Biochemist: The target is holo-[acyl-carrier-protein] synthase: MKQYLGVDIIEISRIEKAIDRWGDAFLDRIFTPAEKEKYRNRPESLAARFAAKEAAVKALGCNEIIYRDIEIVADAGKRPEISLTGRAEVFARDLGIANLAVSLSHSRDYAVAVVSGFS

The starting binder is a nanobody: QVQLVESGGGLVQPGGSLRLSCAASGFTISKYPMIWVRQAPGKGPEWIAYIRGTPTYFRDDSTKGRFTISRDNAKNTLYLQMTSLKPEDTALYYCARISFPFMEVDYRGPGTQVTVSS

Backbone model:
Amino acid sequence: MKQYLGVDIIEISRIEKAIDRWGDAFLDRIFTPAEKEKYRNRPESLAARFAAKEAAVKALGCNEIIYRDIEIVADAGKRPEISLTGRAEVFARDLGIANLAVSLSHSRDYAVAVVSGFS
Amino acid sequence: QVQLVESGGGLVQPGGSLRLSCAASGFTISKYPMIWVRQAPGKGPEWIAYIRGTPTYFRDDSTKGRFTISRDNAKNTLYLQMTSLKPEDTALYYCARISFPFMEVDYRGPGTQVTVSS
Repeated sequence: MKQYLGVDIIEISRIEKAIDRWGDAFLDRIFTPAEKEKYRNRPESLAARFAAKEAAVKALGCNEIIYRDIEIVADAGKRPEISLTGRAEVFARDLGIANLAVSLSHSRDYAVAVVSGFS
Repeated sequence: QVQLVESGGGLVQPGGSLRLSCAASGFTISKYPMIWVRQAPGKGPEWIAYIRGTPTYFRDDSTKGRFTISRDNAKNTLYLQMTSLKPEDTALYYCARISFPFMEVDYRGPGTQVTVSS
């Protein structure tokens, strides 16, 4: 059994500044349409999801980042889950990883995410 | 070394058109997000148009209907087509390369002046 792990932390203000400056040009590059629609006015949630995508990239060991292929899905009151498409899905399958687990947290100033997978 | 050189500015009457060019060297233009920025006298810099692929983006709707950003990858050149020019479009226009993921400017050109007046 092989374990894959990634962690990332980011200042929420970096996400806020990028949204303020770039709007949809930034959001569309990083977030899926579903994530953008649900969270565009919640910078702490966007920051946590950015950290989760970075953590997933680290766990998979990808050299090229395709953030929109890594979606963090959460219904109200439920644990967040990772949905992979495109290159991220292919890469995970080639490693023998059936699922990636994710956990998100934030403080006033920072968001953090941990991603784990097993093959 | 990375270099960006703008051209195509000048004096034009209201309602007129100009096409600005930005010749890039030292990198492949299609591999980076590129922007046009303008700076009017006494004002701070203002990004106006962004291209990475499709769609293209504009900072506000007033330029979206009048300006088009494009590039020619074979010539390694970025363009800004401006139509229906107004006096408030008078500014120094420059192109810039931006980095991922937080979209910071890492290289810019010296700019080309656009002046719209009667």

Where do they meet?

Structural biologist: On a mostly helical site. Numbering sequentially along each chain, the binder's CDR3 covers a largely hydrophobic patch that includes target Ile10, Phe26 and Phe50. Several binder side chains gather around target Trp22, while CDR2 faces target Asp24, Ala25, Asp28 and Arg29. All the structures and outcomes here are computed, with no assay behind them.

Biochemist: Binder Phe102, in CDR3, rests against target Ile10, Arg14 and Phe50. In which direction does Phe102 to Ile push binding?

Structural biologist: Sharply downward, in the prediction. The mutant has no reliable placement on the target. A smaller, branched side chain probably cannot cover the surface that the ring does.

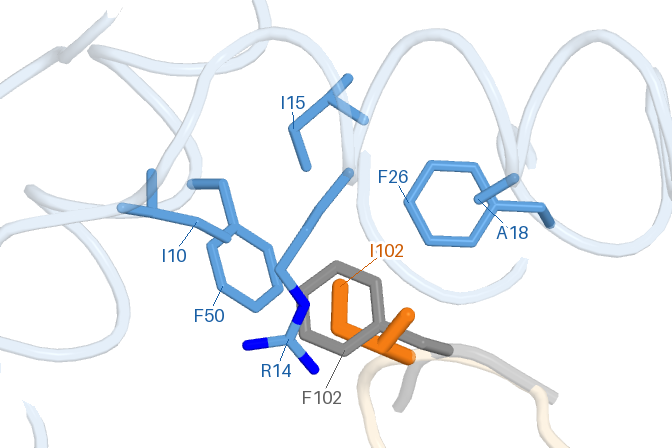
Phe102 to Ile, with the old side chain gray, the new one orange and target residues, including Ile10, Arg14 and Phe50, blue. The close-ups each come from a single predicted structure, whose polar contacts are dashed; a bond that most other predictions lack is treated as absent in the text.

Biochemist: In CDR2, Tyr57 lies along target Asp24, Ala25 and Asp28, and hydrogen bonds to Asp28. How does Tyr57 to Phe change binding?

Structural biologist: It severely erodes predicted binding, and the pose becomes uncertain. Only the hydroxyl is removed, which suggests that its bond to the carboxylate matters.

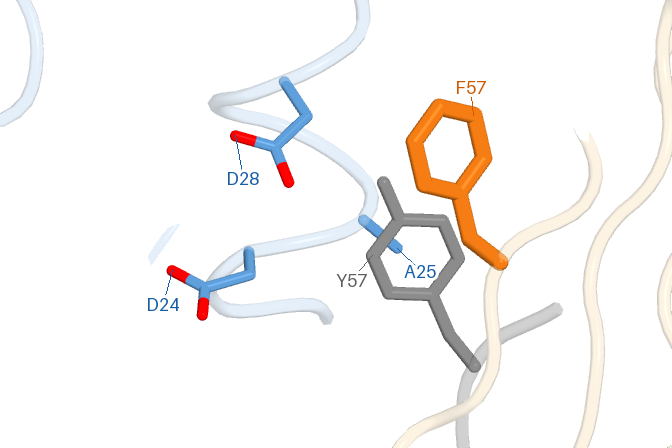
Tyr57 to Phe beside target Asp24, Ala25 and Asp28.

Biochemist: Pro101, in CDR3, touches target Phe50. What is the expected affinity change for Pro101 to Leu?

Structural biologist: None to speak of, so proline stays. Leucine reaches target Ile30 and Tyr67 as well as Phe50. Binder Tyr50 gains a hydrogen bond to target Arg29, and binder Phe102 picks up target Ala18 and Phe26. However, binder Ile98 loses target Trp22, and binder Phe100 loses target Arg29 and Ile30. The gains and losses may cancel.

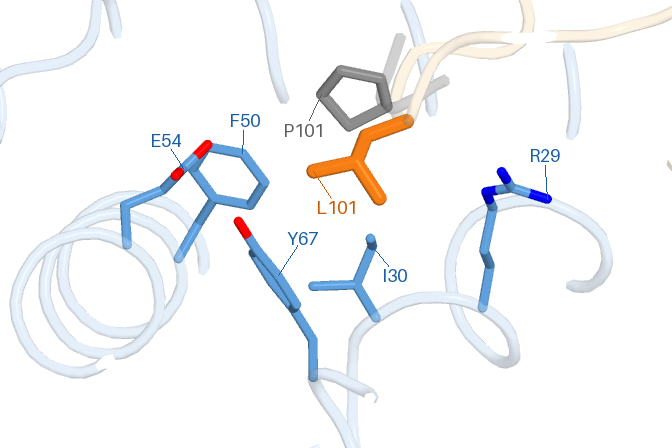
Pro101 to Leu near target Ile30, Phe50 and Tyr67.

Biochemist: The binder's Tyr50, in CDR2, sits against target Ala25. Which way does Tyr50 to Leu move binding?

Structural biologist: Predicted binding stays about where it is, and the mutation is not kept. Leucine meets target Trp22 instead, apparently trading one nonpolar contact for another.

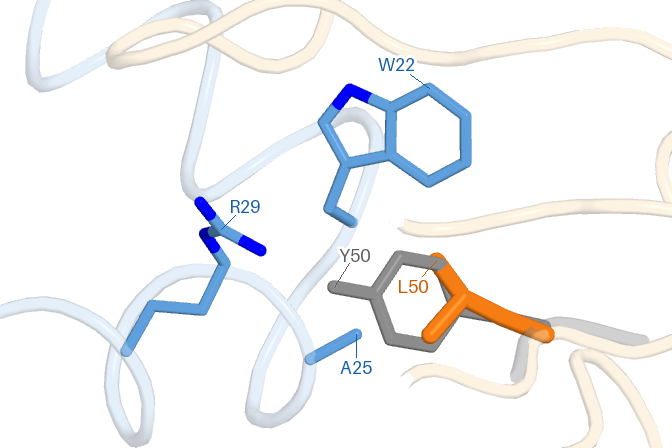
Tyr50 to Leu with target Trp22, Ala25 and Arg29.

Biochemist: Met103, in CDR3, nestles among target Trp22, Ala25 and Phe26. What does Met103 to Leu do?

Structural biologist: It weakens modelled binding and leaves no dependable pose. Both residues are hydrophobic, so shape is the likely issue: flexible, unbranched methionine may fit where a forked side chain cannot.

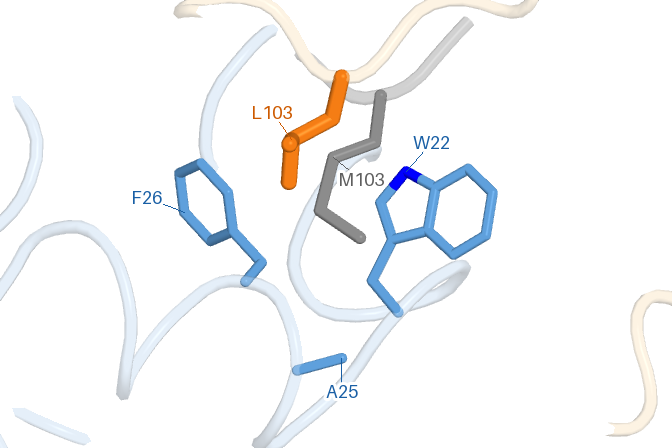
Met103 to Leu beside target Trp22, Ala25 and Phe26.

Biochemist: Binder Ile35, in CDR1, also contacts target Trp22. What is expected of affinity with Ile35 to Trp?

Structural biologist: A decrease. There is no trustworthy pose to inspect, but an indole may crowd the other binder residues around Trp22.

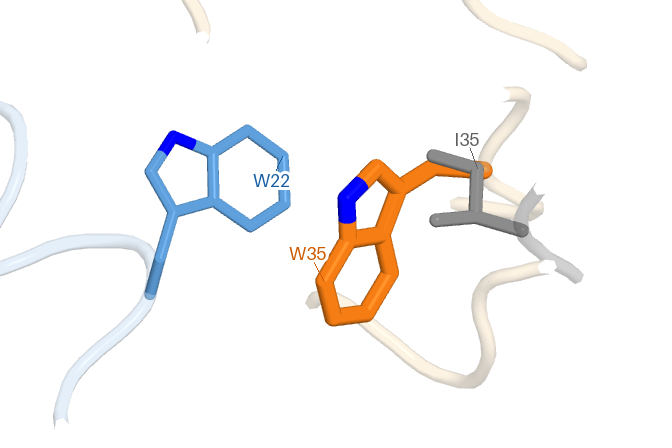
Ile35 to Trp next to target Trp22.

Biochemist: Back to binder Phe102, against target Ile10, Arg14 and Phe50. Where does Phe102 to Trp take binding?

Structural biologist: Strongly upward, by prediction, and this mutant replaces the starting design as the baseline. Tryptophan retains those contacts and adds target Ile15, Ala18 and Phe26. Its larger ring system seems to fill a hydrophobic recess that phenylalanine only partly occupies.

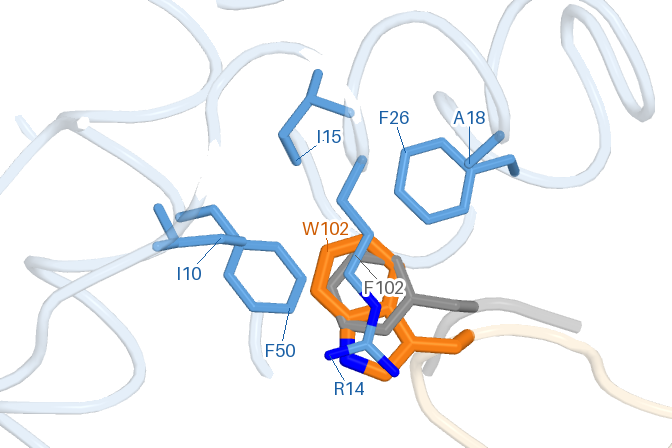
Phe102 to Trp among target Ile10, Arg14, Ile15, Ala18, Phe26 and Phe50.

Biochemist: On this baseline, binder Tyr50 still touches target Ala25. How does Tyr50 to Leu affect binding here?

Structural biologist: It leaves computed binding essentially as is. Leucine again swaps Ala25 for target Trp22, seemingly an even exchange, and the baseline keeps tyrosine.

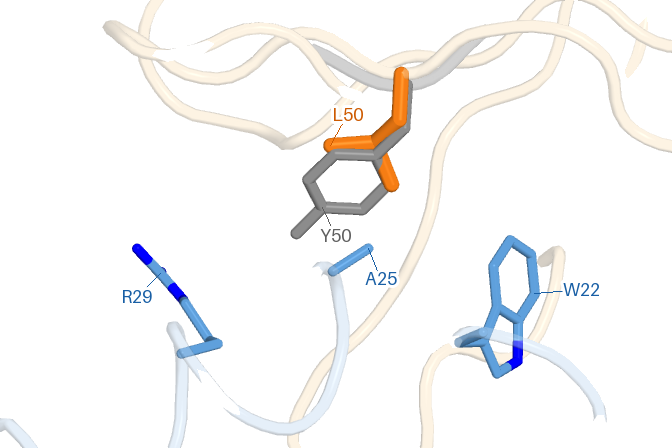
Tyr50 to Leu near target Trp22, Ala25 and Arg29.

Biochemist: Binder Trp102 contacts target Ile10, Arg14, Ile15, Ala18, Phe26 and Phe50. What affinity change is expected for Trp102 to Glu?

Structural biologist: A large decrease, with no convincing placement. Glutamate could in principle pair with Arg14, but the surroundings are mostly nonpolar. Losing the ring and burying a charge probably cost much more than that pairing could return.

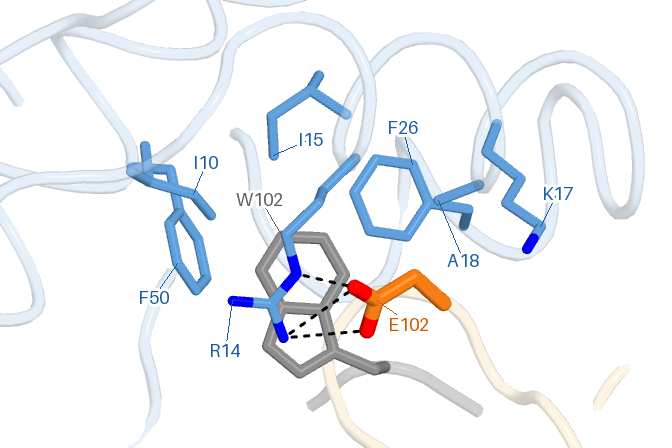
Trp102 to Glu with target residues including Ile10, Arg14, Lys17 and Phe50.

Biochemist: And starting from the same tryptophan contacts, which way does Trp102 to Gln push binding?

Structural biologist: Steeply downward in the prediction. Glutamine only grazes target Arg14. Binder Tyr50 gains contact with target Trp22, and binder Met103 gains a backbone hydrogen bond to Trp22 while losing target Ala25. Since a neutral side chain also fares badly, the missing aromatic surface looks like the shared problem.

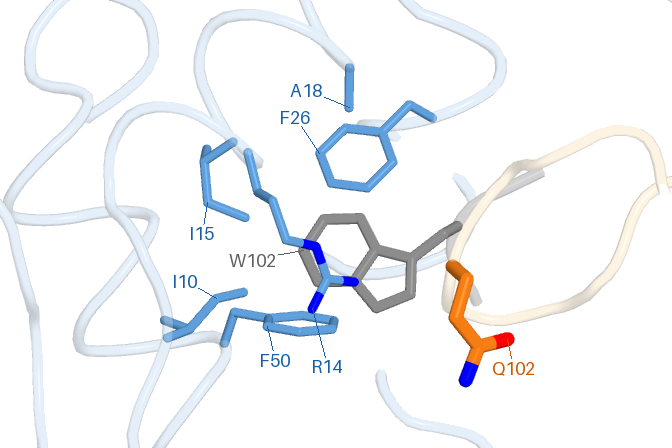
Trp102 to Gln amid target Ile10, Arg14, Phe26 and Phe50.

Biochemist: What does Tyr50 to Phe do, at the binder position facing target Ala25?

Structural biologist: It greatly reduces predicted binding, although phenylalanine still touches Ala25. The contacts do not explain this. Nor does a simple need for the hydroxyl, because leucine lacks it too and is tolerated.

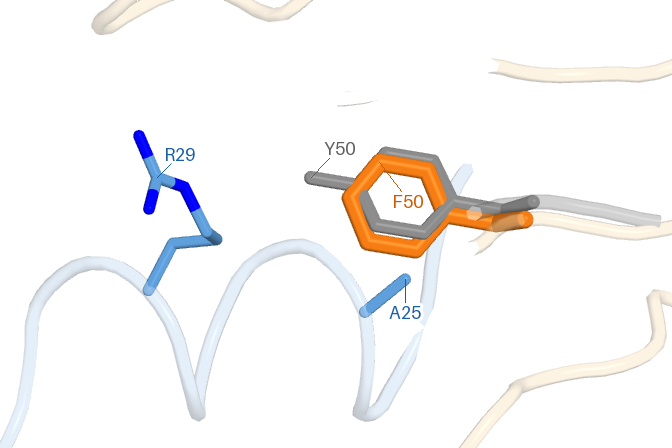
Tyr50 to Phe beside target Ala25 and Arg29.

Biochemist: Binder Pro101 leans on target Phe50. How is affinity expected to respond to Pro101 to Tyr?

Structural biologist: With a large drop, and the pose is unresolved. Leucine is tolerated here in the starting design, so proline itself may be dispensable, while tyrosine's long, rigid ring may simply not fit.

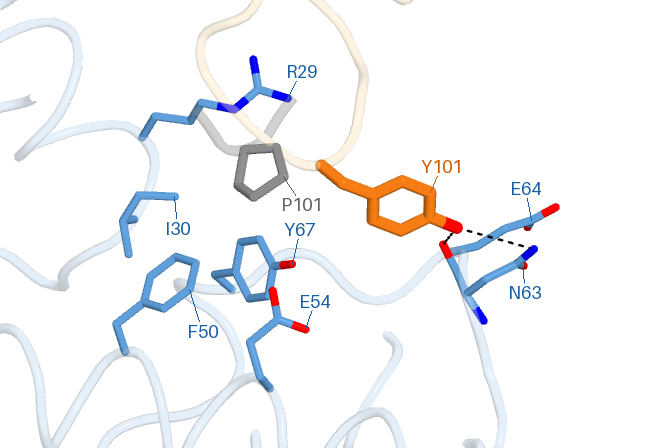
Pro101 to Tyr near target Ile30, Phe50, Glu54 and Tyr67.

Biochemist: Binder Tyr57 spans target Asp24, Ala25 and Asp28, with its hydrogen bond to Asp28. In which direction does Tyr57 to Asn move binding?

Structural biologist: Far downward, as modelled, without a reliable pose. Asparagine can donate a hydrogen bond, but it probably lacks the reach and packing surface to stand in for tyrosine.

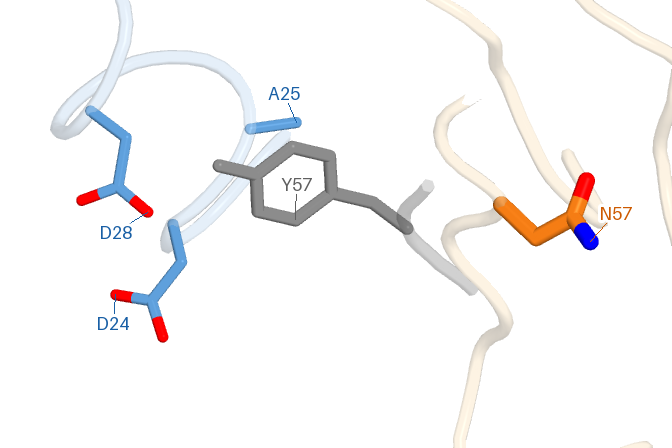
Tyr57 to Asn, laid onto the earlier design's pose, with target Asp24, Ala25 and Asp28.

Biochemist: Phe100, in CDR3, lies against target Arg29, Ile30 and Tyr67. Briefly, how does Phe100 to Gly change binding?

Structural biologist: It boosts predicted binding, so Gly100 joins Trp102 in the baseline. The ring's contacts go, but the glycine backbone hydrogen bonds to target Arg29. Binder Pro101 now reaches target Tyr67, and binder Met103 reaches Arg29. Less bulk and more backbone freedom may let the loop settle more snugly.

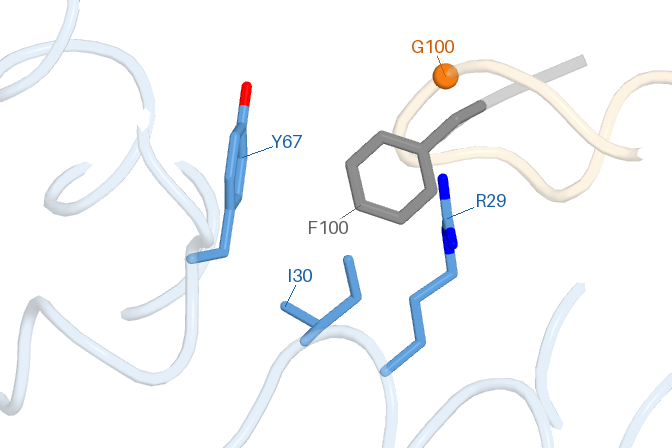
Phe100 to Gly with target Arg29, Ile30 and Tyr67.

Biochemist: So binder Met103 now touches target Trp22, Ala25, Phe26 and Arg29. What is the expected affinity change for Met103 to Leu in this setting?

Structural biologist: A large decrease, and the binder cannot be placed with confidence. The direction is the same on both baselines, which supports a preference for methionine's slender shape.

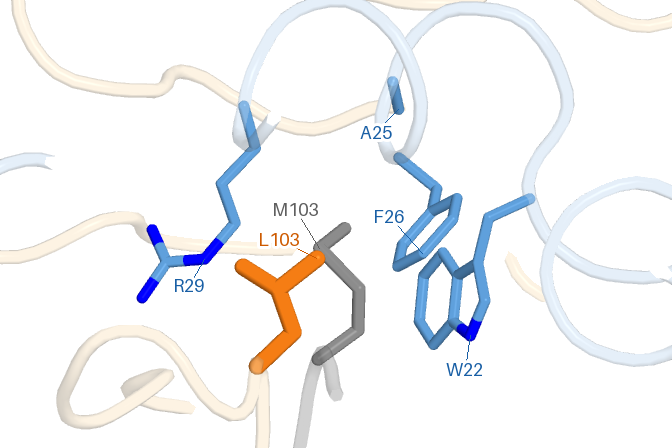
Met103 to Leu, overlaid on the earlier design's pose, with target Trp22, Ala25, Phe26 and Arg29.

Biochemist: The binder's Ile29, in CDR1, makes no consistent contact with the target. Which way does Ile29 to Phe send binding?

Structural biologist: Upward, according to the prediction, and the mutation is carried forward. Phenylalanine has no lasting target contact either, so the interface offers no explanation. It might support the binder's own loops, but that is conjecture.

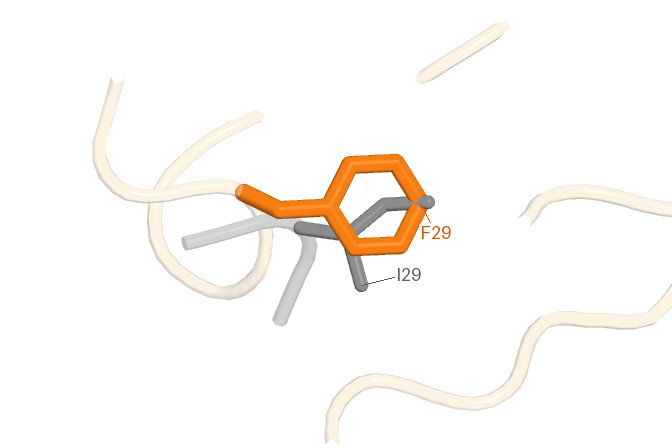
Ile29 to Phe, with no target residue close enough to be drawn.

Biochemist: Binder Tyr57 still lies on target Asp24, Ala25 and Asp28 and bonds to Asp28. What does Tyr57 to Asn do on this baseline?

Structural biologist: It badly erodes predicted binding, again leaving the pose in doubt. The gains elsewhere apparently cannot replace tyrosine's packing and hydrogen bond.

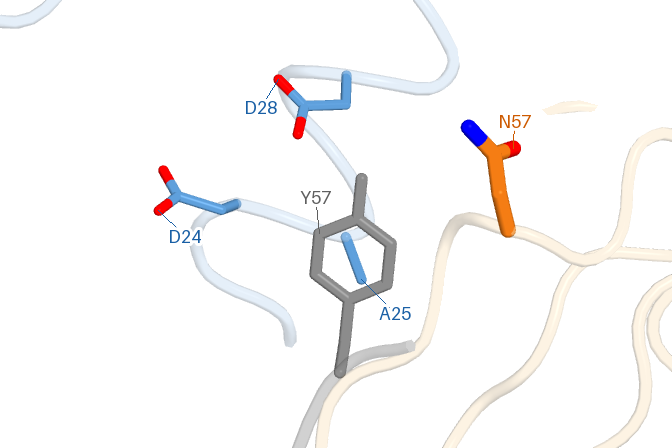
Tyr57 to Asn, placed on the earlier design's pose, beside target Asp24, Ala25 and Asp28.

Biochemist: Which design comes out best overall?

Structural biologist: The one combining Ile29 to Phe, Phe100 to Gly and Phe102 to Trp. Its predicted binding is far better than the starting design's, and its interface is confidently modelled.

Its sequence is: QVQLVESGGGLVQPGGSLRLSCAASGFTFSKYPMIWVRQAPGKGPEWIAYIRGTPTYFRDDSTKGRFTISRDNAKNTLYLQMTSLKPEDTALYYCARISGPWMEVDYRGPGTQVTVSS

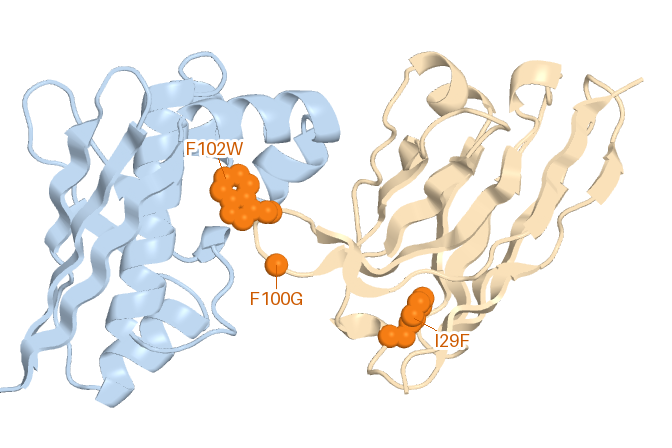
The whole final complex, with the target pale blue, the binder pale orange and side chains that differ from the start as orange spheres.

Biochemist: What does this target want from a binder?

Structural biologist: The predictions favor a large aromatic at binder position 102, with tryptophan covering the patch around target Ile10, Phe26 and Phe50. They favor tyrosine at 57, whose hydroxyl reaches target Asp28, and flexible methionine at 103. Binder Ile35, Trp47 and Ile98 complete the hydrophobic surround of target Trp22, and Trp47 also hydrogen bonds to the backbone of target Arg21, though no mutant probes 47 or 98. Glycine is preferred to phenylalanine at binder 100, where the backbone meets target Arg29, and phenylalanine to isoleucine at binder 29, outside the interface.

On the binder, the predictions argue against smaller or polar residues at 102, phenylalanine or asparagine at 57, leucine at 103, and bulky aromatics at 35 or 101. Leucine is tolerated at 50, and at 101 in the starting design, without a gain, while phenylalanine at 50 is best avoided.